# Nanobody variants against a Pleomorphomonadaceae cytoplasmic protein

The starting design is a nanobody that sits across helices, strands and loops of a cytoplasmic protein from Pleomorphomonadaceae. All structures and changes in binding described here are computed, and none has been checked by experiment.

Target: MRLAFALLALSCSTVMAAAGEIPACDDASVLSTLSSRQAWAEAHTWKDGVTIAALDRVGERRLVTEGFSSIDRRYCAARAELTASRPTALYYVVSANEGFAGYGWNVEFCLSGHDPYYVYGNDCQVLK

Starting nanobody: QLQLVESGGGLVQAGGSLRLSCTASGRTNNMGWFRQGPGKEREFVATIDFWGDATYYADSVKGRFTISRDNAKNTLYLQMNSLKSEDTAVYYCAAQTVNSRSFSFFDYWGKGTRVTVSS

The predicted pose of the binder on its target:
Amino acid sequence: MRLAFALLALSCSTVMAAAGEIPACDDASVLSTLSSRQAWAEAHTWKDGVTIAALDRVGERRLVTEGFSSIDRRYCAARAELTASRPTALYYVVSANEGFAGYGWNVEFCLSGHDPYYVYGNDCQVLK
Amino acid sequence: QLQLVESGGGLVQAGGSLRLSCTASGRTNNMGWFRQGPGKEREFVATIDFWGDATYYADSVKGRFTISRDNAKNTLYLQMNSLKSEDTAVYYCAAQTVNSRSFSFFDYWGKGTRVTVSS
Repeated sequence: MRLAFALLALSCSTVMAAAGEIPACDDASVLSTLSSRQAWAEAHTWKDGVTIAALDRVGERRLVTEGFSSIDRRYCAARAELTASRPTALYYVVSANEGFAGYGWNVEFCLSGHDPYYVYGNDCQVLK
Repeated sequence: QLQLVESGGGLVQAGGSLRLSCTASGRTNNMGWFRQGPGKEREFVATIDFWGDATYYADSVKGRFTISRDNAKNTLYLQMNSLKSEDTAVYYCAAQTVNSRSFSFFDYWGKGTRVTVSS
């Protein structure tokens, strides 16, 4: 019981300790945020029944760190199993942020095949 | 509410150039350009991320159009070169705000600016 609470607290703490000052692609808080934000977007915007049931094959594609004027960004990919659609690629970018979501980082994401307005270009290209 | 105001449209001869601008009333995240020709569905033209590092273009405009942004002025640009009659359309600015929770969606759209390319 104590170890479970300590793990939750350490999970929050480890978000701040990731290499490059931003969380790793497989950080538990990042993955939880992806699922929560897709569920919120589904409930309020899309209403297609598409939520993230599972994430696996999580990996880093590249890390962008660029001197004084650039914000560090970690480009990630995973396989997303979806509730009402075929599994697809999830592309996401974890970035340093000035307090959005309260963690000093932000995440943007795109489910391949689920970006009908090309917010992230053709097939999530901007986040690759 | 965020407002987007496009400008720079007009009549231009084929082979000519125009630069479109879109001024946002507040800070934006990702932005893009779309267009709708007479009797056609709205189509994607270009997108740019917040940092200006990642851009993507529809195949029909690659090499001719350049999307850019100036975050200090809250302004998005579209430089259109080597214009063709097929580029005749109303061009719309689209933006996702920094507070958006509906990813893969542009929350705000401008009223558009008309571009007419004559032969």

Numbering runs sequentially along each chain and follows no antibody scheme. The binder's CDR3, from R101 to F106, lies against target R37, W40, T45 and W46 on the helical side, strand residues E108 and F109, and loop residues D115, Y117 and V119. In CDR1, N29 and N30 hydrogen-bond to target E108. Around CDR2, W51 and D53 meet target R73, while Y56 rests on target G121, N122 and Q125. The binder's framework adds F44 against target Y118. Each design is compared with the baseline, the best design up to that point.

Design 1. S104I replaces a CDR3 serine that rests against target D115. This is predicted to weaken binding greatly. The nanobody no longer settles into a reliable pose, perhaps because a branched hydrocarbon is a poor neighbour for a carboxylate that suits a small hydroxyl.

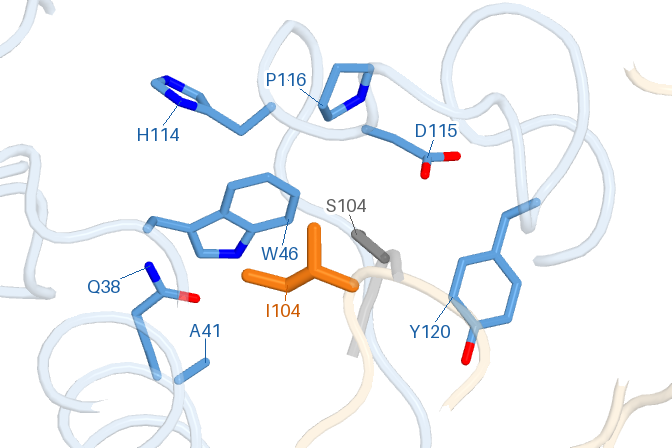
S104I is shown with the old side chain in gray, the new one in orange, and target residues including W46, H114 and D115 in blue. Here and below, any dashes link polar atoms that lie close in one sampled model; the text counts only contacts that most of the models share.

Design 2. F103L/S104F changes the ring that contacts target R37, E108 and F109, together with the serine beside target D115. Expected affinity drops sharply. The complex is too uncertain to read new contacts from. Lost aromatic surface at 103 and added bulk at 104 could both contribute.

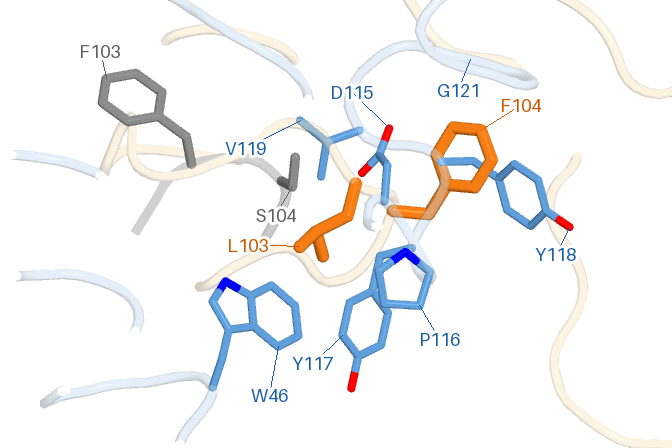
F103L/S104F is laid onto the earlier pose, near target W46, D115, Y117 and V119.

Design 3. T47F/W51T alters a threonine that grazes target Y118 to G121 and V126, and a tryptophan lying on target I71, R73 and S95. The pair is predicted to weaken binding severely. No dependable placement emerges. A phenyl ring may crowd the target loop, or threonine may be too short to stand in for tryptophan.

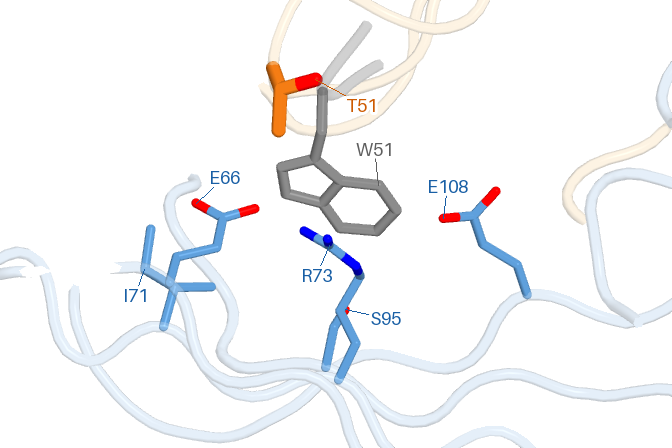
W51T is shown with target E66, I71, R73, S95 and E108.

Design 4. S104F alone puts a ring in place of the serine next to target D115. It is expected to reduce affinity greatly, and the binding mode is left unresolved. This edit is therefore damaging without F103L, plausibly through its bulk and lack of polarity, so design 2 says little about leucine at 103.

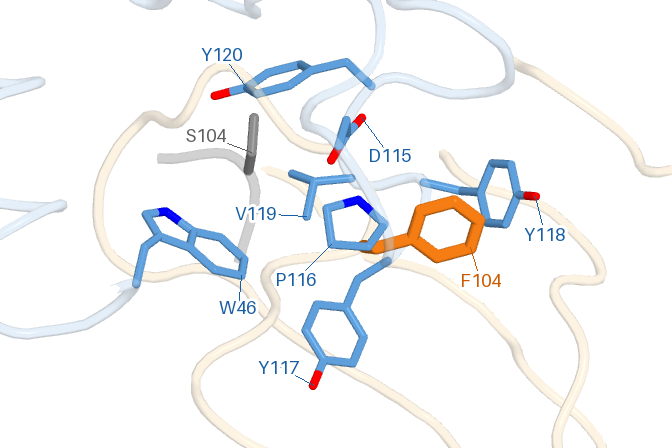
S104F is overlaid on the earlier pose, beside target W46 and D115 to Y120.

Design 5. W51K/F106Y exchanges the tryptophan on target I71, R73 and S95 and the phenylalanine on target V119. Binding is predicted to strengthen greatly, and both edits enter the baseline. K51 forms salt bridges with target D72 and E98, despite the like charge of target R73 nearby. Y106 keeps target V119 and also reaches target Y117. Charge pairing and broader aromatic contact are both reasonable explanations, and their shares cannot be separated.

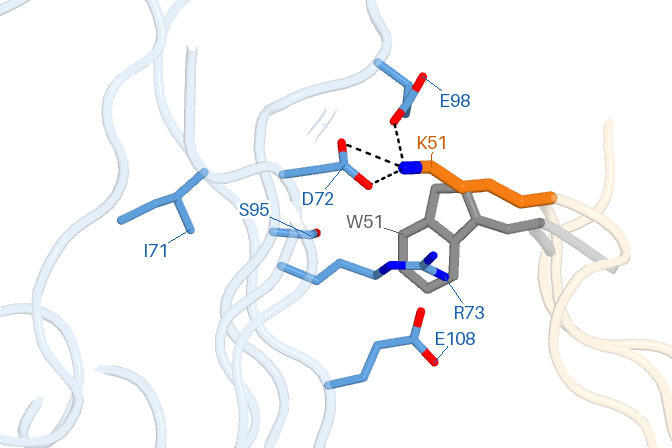
W51K is shown among target residues including D72, R73 and E98.

Design 6. Y56N shortens the side chain that covers target G121, N122 and Q125. The prediction is much weaker binding, with no trustworthy pose. Glycine leaves the target backbone accessible to a flat ring, and asparagine probably cannot cover the same surface.

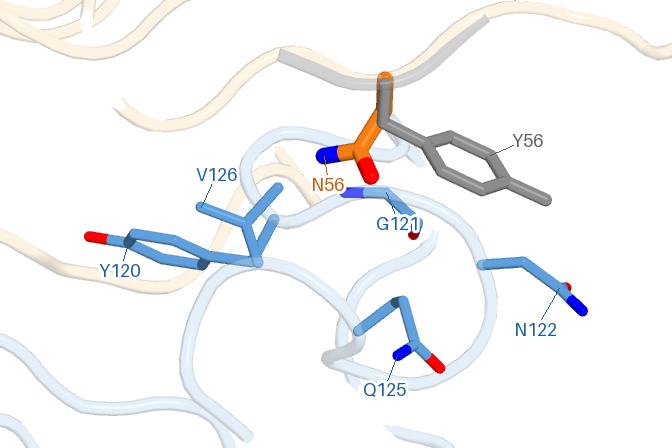
Y56N is laid onto the earlier pose, near target G121, N122 and Q125.

Design 7. D53G removes the CDR2 aspartate that makes a salt bridge with target R73. The edit is expected to enhance affinity and is carried forward. G53 has no persistent target contact, and binder Y56 loses target Q125, so the contacts do not explain the gain. Glycine may let the loop turn more comfortably, but that is conjecture.

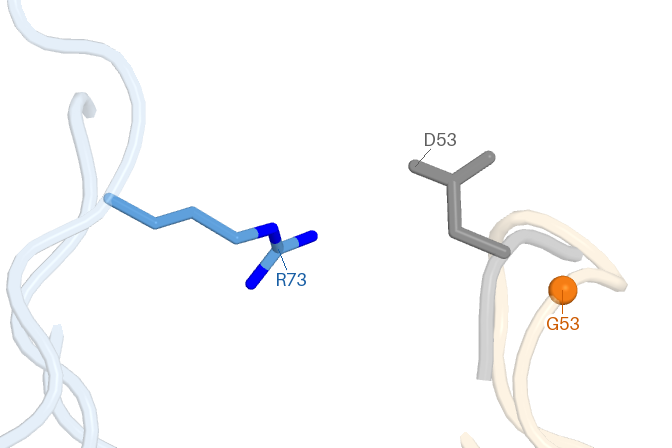
D53G is shown with target R73.

Design 8. S104G/F105I edits the serine on target D115 and the phenylalanine nestled against target T45, W46 and Y117. Predicted binding weakens substantially. G104 only brushes its surroundings, while I105 keeps the ring's partners. Binder D49 gains a salt bridge to target R73 and binder Y56 regains target Q125, but binder N30 and F103 lose target V119 and Y120, respectively. Smaller side chains may seat CDR3 less snugly, though either edit could be responsible.

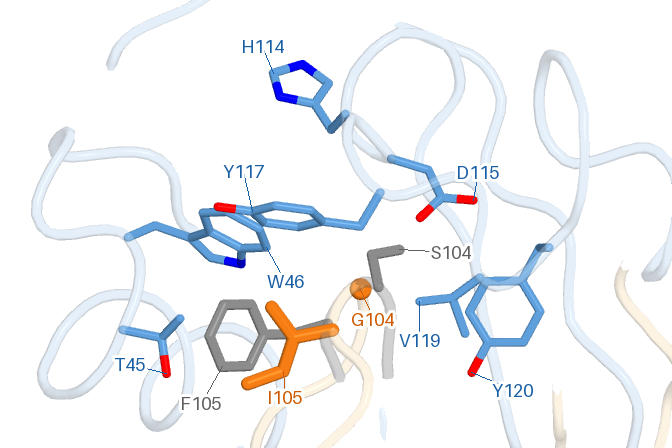
S104G/F105I is shown with target residues including T45, W46, D115 and Y117.

Design 9. N29Y/F105L changes an asparagine that now only skims target E108, along with the ring on target T45, W46 and Y117. A large loss of affinity is expected. Y29 contacts target F100 and E108, L105 retains the old neighbours, and binder V98 and Y56 pick up target F100 and Q125, respectively. However, binder S102 loses its hydrogen bond and packing with target T45, and binder N30 leaves target V119. An aliphatic residue at 105 may support CDR3 poorly, although the tyrosine could also be at fault.

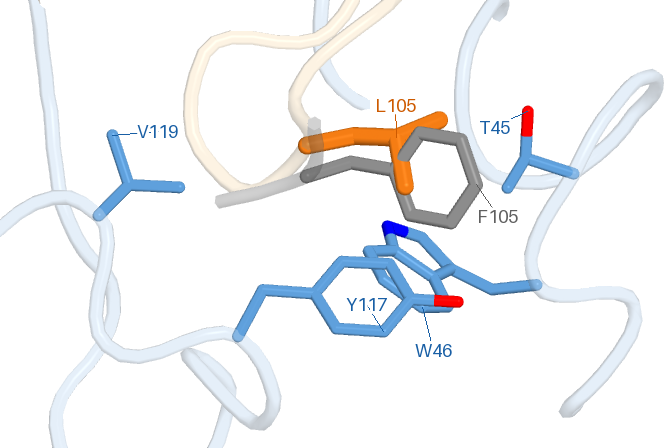
F105L is shown with target T45, W46, Y117 and V119.

Design 10. T47L replaces a threonine that, in the present baseline, hydrogen-bonds to the backbone of target V119. It is predicted to weaken binding markedly. Leucine touches target Y120, but the hydrogen bond is gone, as is the contact between binder N30 and target V119. The site seems to prefer a small polar residue, which would also fit T47F in design 3.

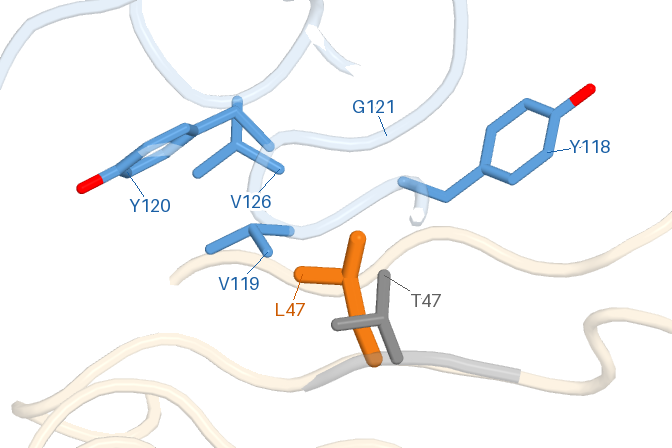
T47L is shown with target Y118 to G121 and V126.

Design 11. D49N neutralizes an aspartate that began against target V126 but has no lasting contact in the baseline. Expected affinity is essentially unchanged, and the baseline keeps D49. Asparagine finds no steady partner either, suggesting that this charge matters little here.

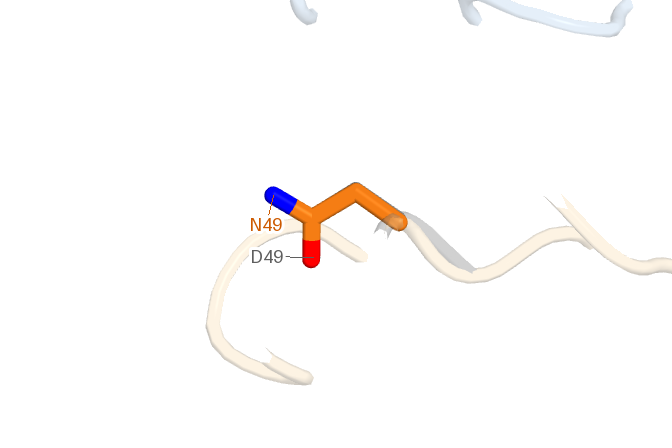
D49N is shown with no target residue near enough to draw.

Design 12. Q96M/R101L swaps a glutamine at the fringe of target V119 and Y120 and the arginine lying on target W40. Together they are expected to reduce affinity steeply. The nanobody adopts a different pose, in which M96 has no stable partner and L101 meets target R73, V93, Y120 and L127, with a backbone hydrogen bond to target E108. These contacts belong to the rearranged complex and apparently do not make up for the original fit.

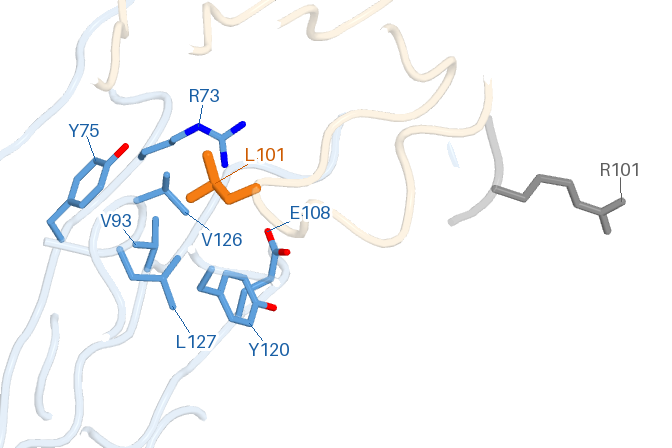
R101L is shown with the old binder laid onto the new pose, near target R73, V93, E108, Y120 and L127.

Design 13. S104Y trades the serine against target D115 for a larger hydroxyl-bearing residue. Binding is predicted to be far weaker, and the nanobody's position becomes uncertain. Taken with isoleucine and phenylalanine, this suggests a size limit that a hydroxyl cannot overcome.

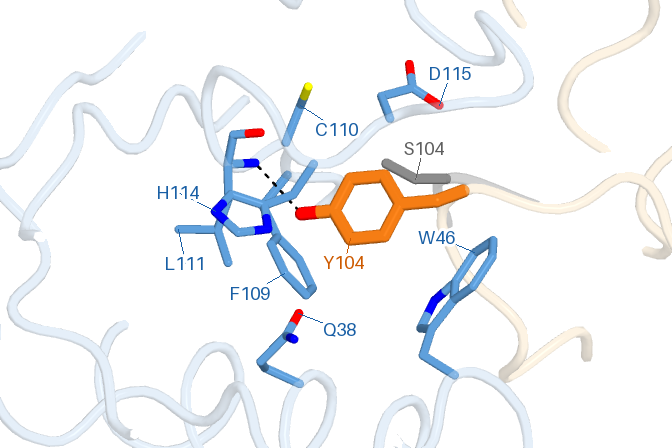
S104Y is shown among target residues including W46, F109, H114 and D115.

Design 14. A54I/R101A enlarges an alanine in glancing contact with target V126 and truncates the arginine on target W40. Computed affinity falls a long way, and no convincing arrangement of the complex remains. Losing the arginine's reach is a plausible cause, but crowding at 54 cannot be excluded.

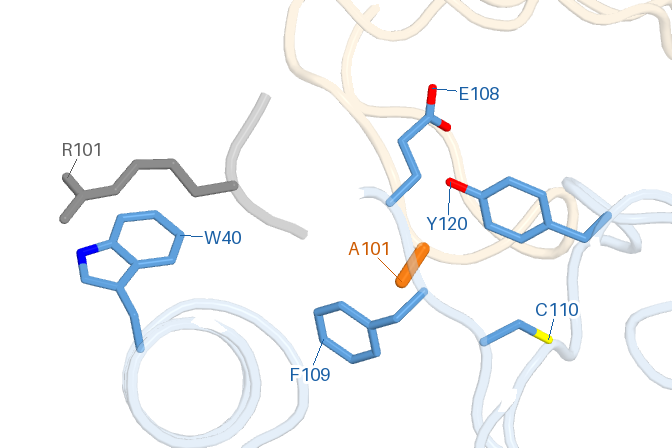
R101A is overlaid on the earlier pose, with target residues including W40, E108 and F109.

Design 15. R101S changes only the arginine that lies on target W40. This is predicted to weaken binding considerably. S101 still touches that tryptophan, binder S102 moves its hydrogen bond from target T45 to W46, and binder Y56 regains target Q125. Mere contact thus seems insufficient. Arginine's long, flat-ended cation probably suits the indole ring, consistent with the designs carrying leucine or alanine here.

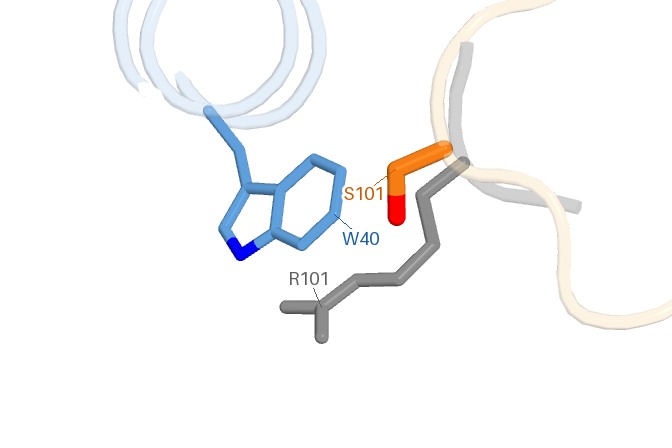
R101S is shown with target W40.

Design 16. N29Q lengthens the CDR1 amide that lightly touches target E108. It is expected to enhance affinity and joins the baseline. Q29 holds no consistent target contact, so the contacts leave this improvement unexplained.

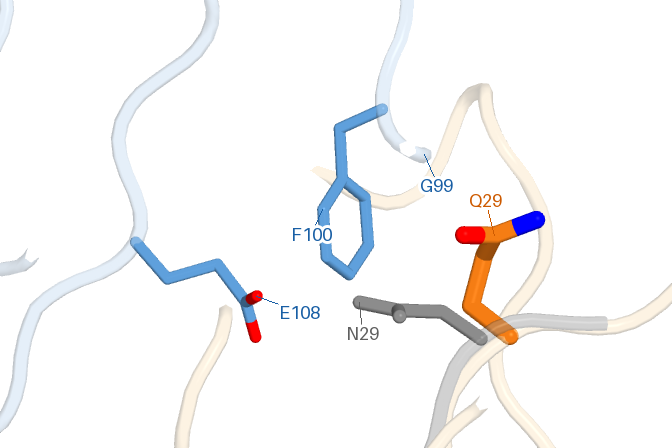
N29Q is shown with target G99, F100 and E108.

The best design overall is N29Q/W51K/D53G/F106Y. It has a confidently modelled interface and is predicted to bind much more strongly than the start.

Final nanobody: QLQLVESGGGLVQAGGSLRLSCTASGRTQNMGWFRQGPGKEREFVATIDFKGGATYYADSVKGRFTISRDNAKNTLYLQMNSLKSEDTAVYYCAAQTVNSRSFSFYDYWGKGTRVTVSS

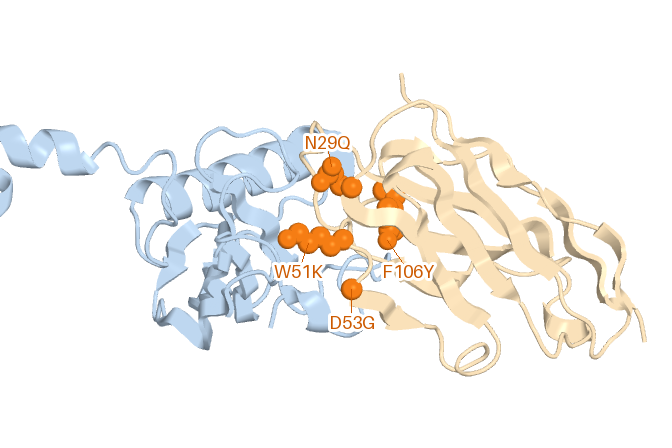
The whole final complex is shown with the target in pale blue, the binder in pale orange, and side chains that differ from the start as orange spheres.

Against this target, the predictions favor a CDR3 that mixes large side chains with small polar ones. Binder R101 lies on target W40, F103 on target R37, E108, F109 and Y120, and F105 on target T45, W46 and Y117. Between them, binder S102 and S104 hydrogen-bond to target T45 and D115, respectively. Single edits support keeping arginine at 101 and serine at 104, whereas the case for rings at 103 and 105 rests on their contacts and on paired edits.

Elsewhere on the binder, the predictions favor a small hydrogen-bonding residue at 47 and an aromatic ring at 56 over target G121 and N122. Binder N30 on target E108 and F44 on target Y118 persist but are untested. Lysine at 51 and tyrosine at 106 are favored as a pair. The lysine ends up bridging to target E66, which suggests an acidic neighbourhood with a choice of partners. Glycine at 53 and glutamine at 29 are preferred without steady contacts of their own. The edits to avoid are added bulk at 104, a larger hydrophobic residue at 47, and shortening of Y56 or R101.